User: The target is a DUF4254 domain-containing protein from Actinoplanes: MVRQANTNVLEAAWRDRAGFCGVEVLDQPAGSIDLAQRAHLRAVAVRIKIAHDLLVAFADEYAPFPGELVAAQTRELVAVRILLQRYGAGDPGTGVEPRLVTEAETRHDFERLRARGRASRSAALRVVAETLREMVEFLEPVLPGLTAPDVRNVYLQLCVTSLRQLRVVQAWSARR
The starting binder is a nanobody: EVQLVESGGGLVQAGGSLRLSCVASGITISKNSMAWYRQPPGNERDWVATILRSMTVYADSVKGRFTVSRDNAKNTLYLQMNSLEPEDTATYYCWDWYRNIWGQGTLVTVSS

Modelled complex:
């Protein structure tokens, strides 16, 4: 069965290394991050949330779909949200910053990407692949200046995990 | 046409070293993230290392023993493998994730 064969290949590839886990973030010491790095960290959380919600929507619409990626994205989101809390970056606690603009932009990006994926299961897989590729492209430029050990480790693991997930998605695409 | 060609595999005794090469044509290796994967006999491909533009991340099983480097002038990615163990026996592949291009692989056999 194509689904069973895809599941075996994808599961093995995804399970290859130490899994991405929110609890492991707690094992790394905190450091210092500047305002730009704080903003970047918030943007990472938004990107993971969009990818997560796309996977949930496409898995519901196109079964079978690589559903194991939902769990991976959930672990990533948990880890980044722990960092946001640790650095006070997710919610400034003042209530003065306009959340509506950020949330509206997030919904717009999600809806645009979901619409592209409605064309077909193949289009949905390509949309997911693009979000994974764009995550690596988003993370790479800031790595050299990122000295906080916990944030740096999470960013490195996000790069590794995104590329592993990309391999999974591409294997699913090849099985037409 | 874009191609990746691995070489440098062979038979080596445990504790030995090998250096693998991945020569790229049709793309510029220095501008892209790359990866090394391996496929042990009868098993699925396992991640070995991810080569980002500014740094490399290794699988725990090879950390400290394997080192990746690039030679941009030769458009070549290297995998230096030291302190080899029988568990390192596999066909080794390089991967350009951006274009989803794999080499054909090079076999490494580590005898005990």
């Amino acid at each position: 069965m194509v689904r069973q064969a895809n599941t075996n290949v994808l599961e093995a590839a995804w399970r290859d290394r130490a899994g991405f886990c929110g609890v492991e973030v707690l094992d790394q010491p905190a450091g210092s991050i500047d305002l730009a790095q704080r903003a970047h960290l918030r943007a990472v959380a938004v990107r993971i949330k969009i990818a997560h919600d796309l996977l949930v929507a496409f898995a519901d619409e196109y079964a079978p779909f690589p559903g194991e990626l939902v769990a991976a994205q959930t672990r990533e989101l948990v880890a980044v949200r722990i960092l946001l809390q640790r650095y006070g970056a997710g919610d400034p606690g003042t209530g003065v910053e306009p959340r509506l603009v950020t949330e509206a932009e997030t919904r717009h990006d999600f809806e645009r990407l979901r619409a592209r994926g409605r064309a077909s299961r193949s289009a949905a897989l390509r949309v997911v692949a693009e979000t994974l590729r764009e995550m690596v492209e988003f993370l790479e430029p800031v790595l050299p200046g990122l000295t906080a050990p916990d944030v740096r480790n999470v960013y490195l693991q996000l790069c590794v995990t995104s590329l592993r997930q990309l391999r999974v998605v591409q294997a699913w695409s090849a099985r037409r | 046409e874009v191609q990746l060609v691995e070489s440098g595999g062979g038979l080596v005794q445990a504790g030995g070293s090998l250096r693998l090469s991945c020569v790229a044509s049709g793309i510029t290796i220095s501008k892209n993230s790359m990866a090394w994967y391996r496929q042990p006999p009868g098993n699925e491909r396992d991640w070995v290392a991810t080569i980002l533009r500014s740094m490399t991340v290794y699988a725990d099983s090879v950390k400290g023993r394997f080192t990746v480097s690039r030679d941009n002038a030769k458009n070549t990615l290297y995998l230096q493998m030291n302190s080899l163990e029988p568990e390192d026996t596999a066909t080794y592949y390089c991967w350009d994730w951006y274009r989803n291009i794999w080499g054909q692989g090079t076999l490494v056999t580590v005898s005990s």
What is the site like?

Reply: It is helical and mixes hydrophobic residues, such as Val136, Leu156 and Leu163, with acidic Glu137 and Glu140 and several arginines. Numbering runs sequentially along each chain, not by an antibody scheme. The structures and binding effects described here may be plausible, but all are computed rather than measured.

User: What do the binder edits T50E in CDR2 and N100H in CDR3 do?

Reply: The starting nanobody cannot be placed reliably on the target, so Thr50 and Asn100 have no known partners. The new design ranks worse. Its placement is also uncertain, leaving no contacts to explain why.

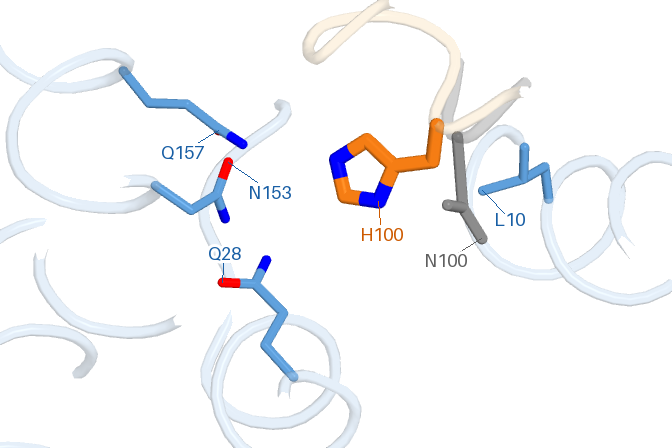
N100H near target Leu10, Gln28, Asn153 and Gln157, with the old binder laid onto the new pose, the old side chain gray, the new orange and target residues blue. Only one of the repeated predictions is pictured each time, with dashes for its possible hydrogen bonds; the text goes by what most predictions agree on, which may be fewer bonds.

User: And L52H?

Reply: Leu52, in CDR2, has no assignable contacts either. Computed binding goes down with histidine, and without a dependable structure the cause stays open.

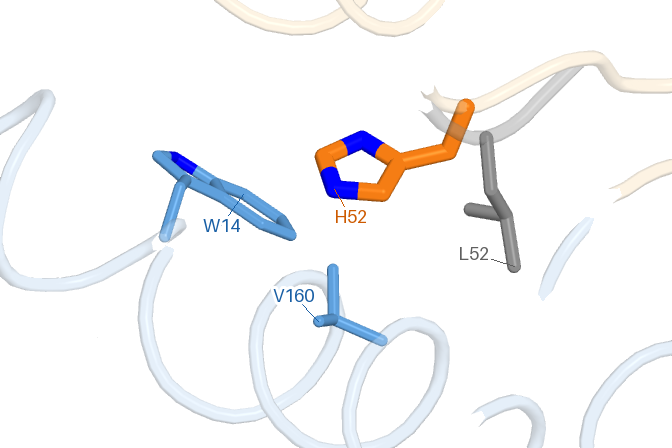
L52H near target Trp14 and Val160, with the old binder superimposed on the new pose.

User: What about R53Y with Y98L?

Reply: What Arg53 in CDR2 and Tyr98 in CDR3 touch is unknown. Replacing them is a predicted loss, and the nanobody still finds no definite position.

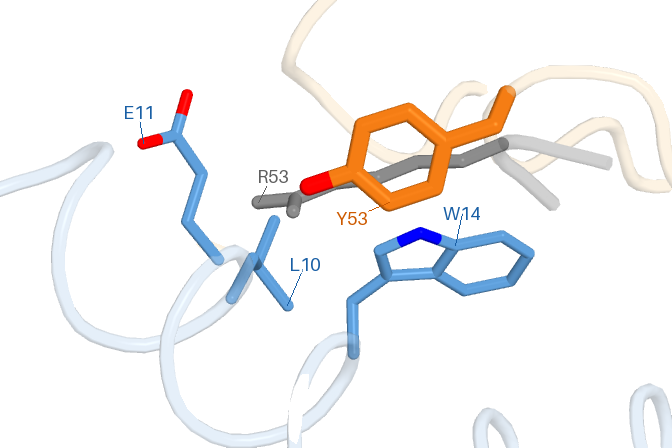
R53Y near target Leu10, Glu11 and Trp14, with the old binder overlaid on the new pose.

User: How does N100G fare?

Reply: This removes the side chain of Asn100, which has no established partner. The design ranks worse, again without a trustworthy pose, so the starting sequence remains the working design.

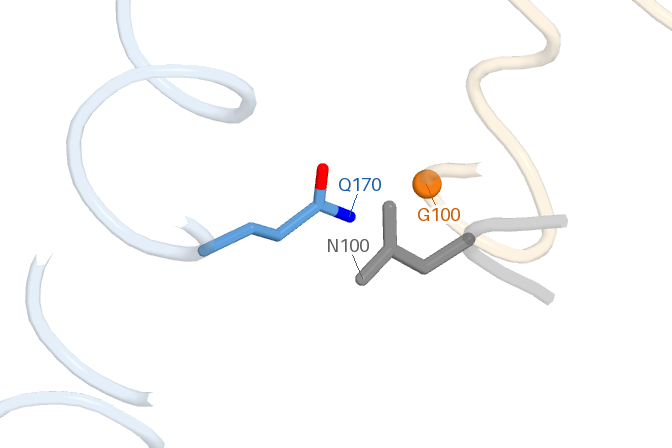
N100G beside target Gln170.

User: And T50D with Y98R?

Reply: Neither Thr50 nor Tyr98 has a defined contact. This pair ranks better and becomes the working design. The nanobody now has a clear position, with its Asp50 against target Leu163 and its Arg98 in a salt bridge with target Glu137. Pairing opposite charges may help anchor CDR3, though the edits come together and neither can take sole credit.

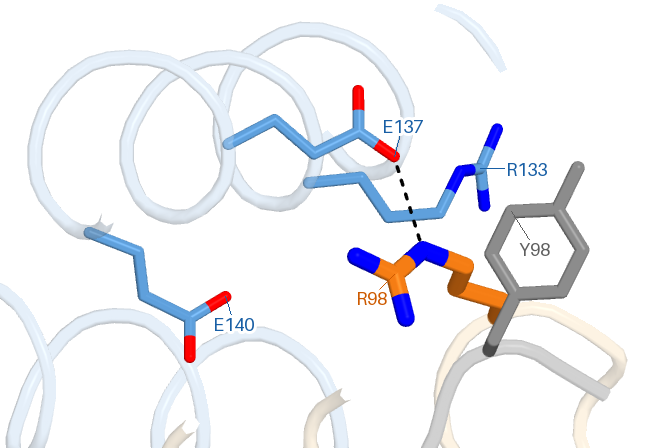
Y98R with target Arg133, Glu137 and Glu140.

User: What happens with D50T and W97F?

Reply: Asp50 rests on target Leu163, while Trp97 in CDR3 lies across target Arg133, Val136, Leu163 and Leu166. The result is a large predicted loss, and the pose becomes uncertain. Phenylalanine may be too small to cover that mostly hydrophobic patch, but losing the aspartate could also matter.

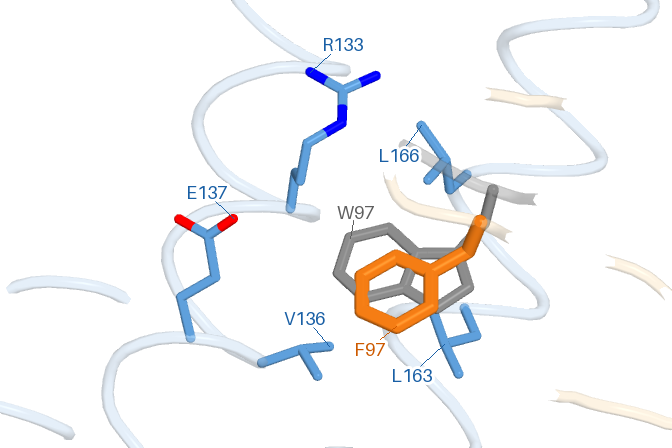
W97F among target Arg133, Val136, Glu137, Leu163 and Leu166.

User: What about M55A?

Reply: Met55, in CDR2, leans on target Leu156. With alanine the design ranks far better, and the edit is carried forward. Ala55 only grazes target Arg152 and Leu156, while binder Ser54 gains contact with target Pro144. Removing bulk probably lets the loop settle more comfortably.

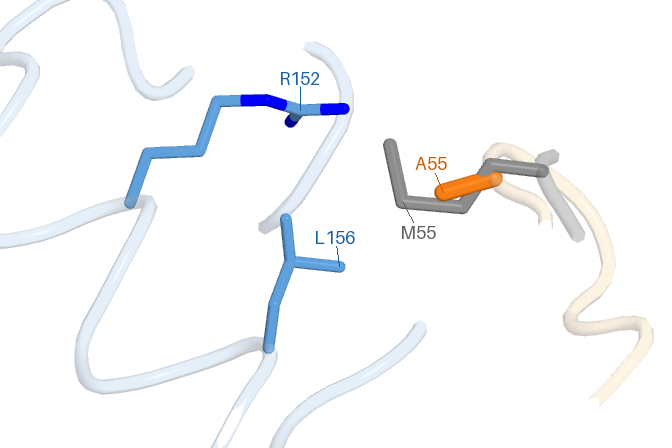
M55A beside target Arg152 and Leu156.

User: And N100H by itself?

Reply: In the working design, Asn100 sits against target Gln170. Histidine makes the nanobody far less likely to bind, by the model. No reliable pose remains, so a poor fit for the bulkier ring is only a guess.

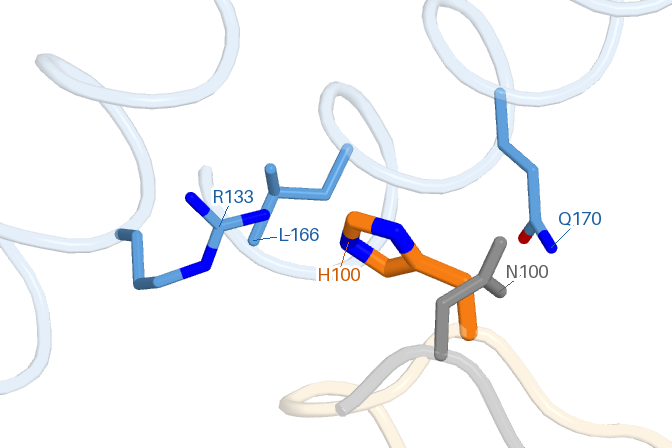
N100H with target Arg133, Leu166 and Gln170.

User: What does R98N do?

Reply: Arg98 lies against target Glu137 and forms a salt bridge with it. Computed binding goes down sharply. Asn98 merely brushes target Arg133 and Glu137, which suggests that this position needs arginine's reach, its positive charge, or both.

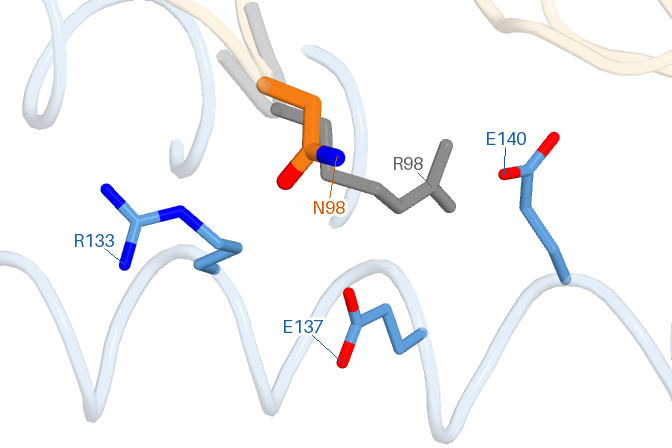
R98N with target Arg133, Glu137 and Glu140.

User: How about L52P?

Reply: Leu52 nestles against target Glu140 and Cys159. The proline design ranks far worse and cannot be placed with confidence. Proline offers less side chain for packing and constrains the backbone, so it may distort CDR2.

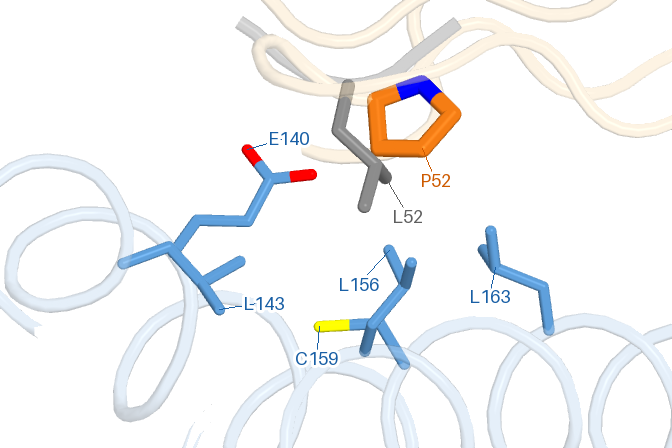
L52P among target Glu140, Leu143, Leu156, Cys159 and Leu163.

User: And S54V with W95N?

Reply: Ser54 in CDR2 meets target Pro144, and Trp95 in CDR3 lies along target Arg167. Together the edits bring a large predicted loss, with no settled pose. An aromatic face suits an arginine neighbor, so its removal may be costly, but branched valine could also crowd CDR2.

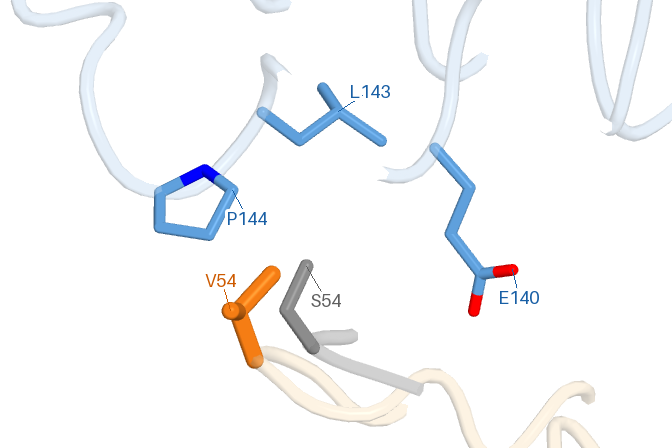
S54V near target Glu140, Leu143 and Pro144.

User: What about S54N with A55G?

Reply: Ser54 touches target Pro144, and Ala55 just reaches target Arg152 and Leu156. This design ranks far worse. Asn54 keeps the proline contact, while Gly55 has no lasting partner. So small a contact change hardly explains the drop, though glycine may loosen the loop or asparagine may fit less well.

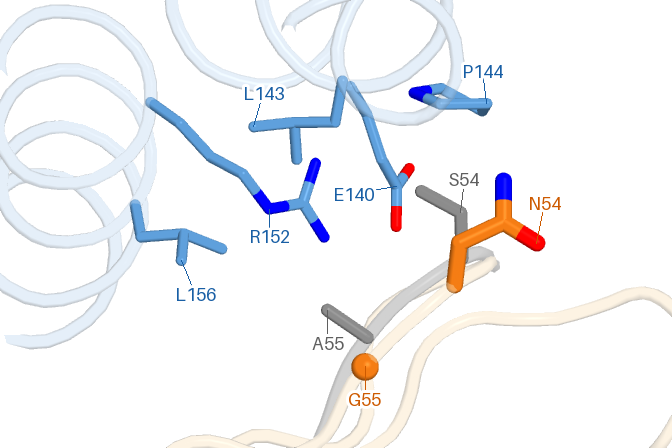
S54N and A55G with target Glu140, Leu143, Pro144, Arg152 and Leu156.

User: And D50T combined with R98N?

Reply: Asp50 contacts target Leu163, and Arg98 pairs with target Glu137. By the model, binding becomes far less likely. Thr50 meets target Val160 instead, and Asn98 only skims target Arg133. Binder Val57 and Trp95 pick up target Leu156 and Leu163 respectively, while binder Ser54 leaves target Pro144. The missing salt bridge is a likely cause, since R98N alone also fares badly.

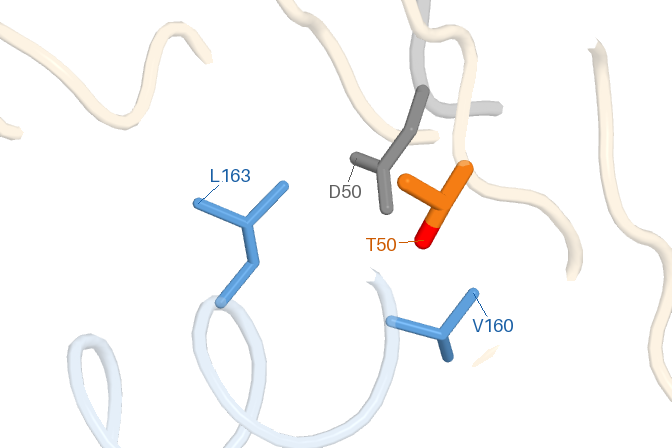
D50T beside target Val160 and Leu163.

User: What do D50P and A55D do?

Reply: Asp50 sits on target Leu163, with Ala55 lightly touching target Arg152 and Leu156. Computed binding is about level, so the working design stays as it is. Pro50 keeps the Leu163 contact, and Asp55 forms a salt bridge with Arg152 and rests on Leu156, as does binder Val57. Framework Glu44 and Asp46 also pair with target Arg167 and Arg164 respectively. Added salt bridges need not pay off, perhaps because charged groups must shed water to form them.

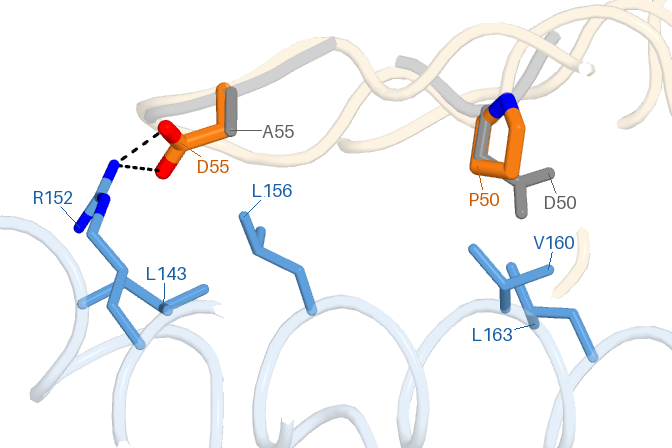
A55D and D50P with target Leu143, Arg152, Leu156, Val160 and Leu163.

User: And T56I with N100D?

Reply: Thr56, in CDR2, makes no consistent target contact, while Asn100 touches target Gln170. The pair gives a predicted gain and joins the working design. Ile56 also stays off the target, and Asp100 retains the Gln170 contact. Elsewhere, target Arg164 gains a hydrogen bond from binder Tyr37 and a salt bridge with binder Asp50. Aspartate keeps asparagine's shape and adds a charge that may suit this arginine-rich stretch, but an indirect effect of Ile56 is possible too.

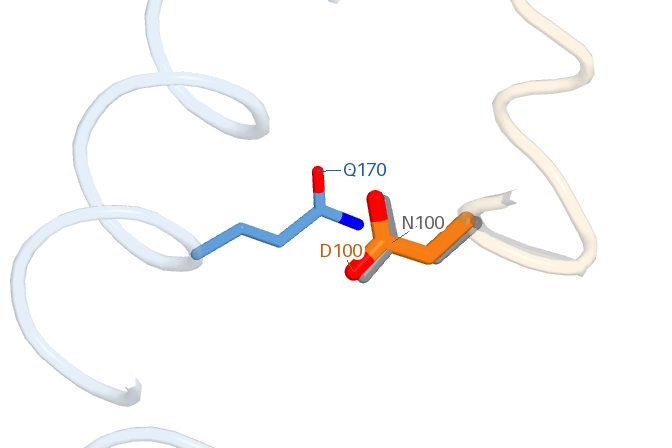
N100D beside target Gln170.

User: Which design is best overall, and what does this target want?

Reply: The best carries T50D, M55A, T56I, Y98R and N100D, and ranks far better than the start, with a confidently predicted interface: EVQLVESGGGLVQAGGSLRLSCVASGITISKNSMAWYRQPPGNERDWVADILRSAIVYADSVKGRFTVSRDNAKNTLYLQMNSLEPEDTATYYCWDWRRDIWGQGTLVTVSS

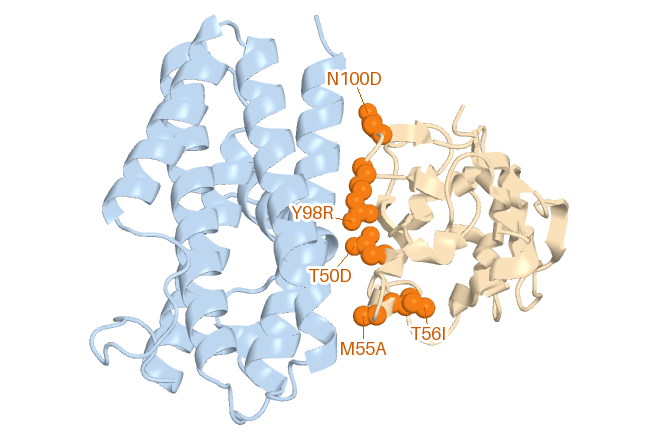
The whole final complex, with the target pale blue, the binder pale orange and side chains that differ from the start as orange spheres.

The predictions favor a long, positive side chain at binder position 98, where arginine pairs with target Glu137 and Glu140. They also favor large aromatics nearby, with Trp97 over the patch around target Val136 and Leu163, and Trp95 against target Leu166 and Arg167. Framework Tyr37, Trp47 and Trp102 extend that aromatic surface along target Arg164 and Arg167.

In CDR2, the favored combination is Asp50 facing target Arg164, Leu52 against target Glu140 and Cys159, and small Ser54 and Ala55. At binder position 100, aspartate does well alongside Ile56.

The predictions argue against histidine or proline at binder position 52, methionine at 55, asparagine at 98, and histidine or glycine at 100. Shrinking Trp95 or Trp97, enlarging Ser54 and putting glycine at 55 also look risky, though that evidence comes only from paired edits.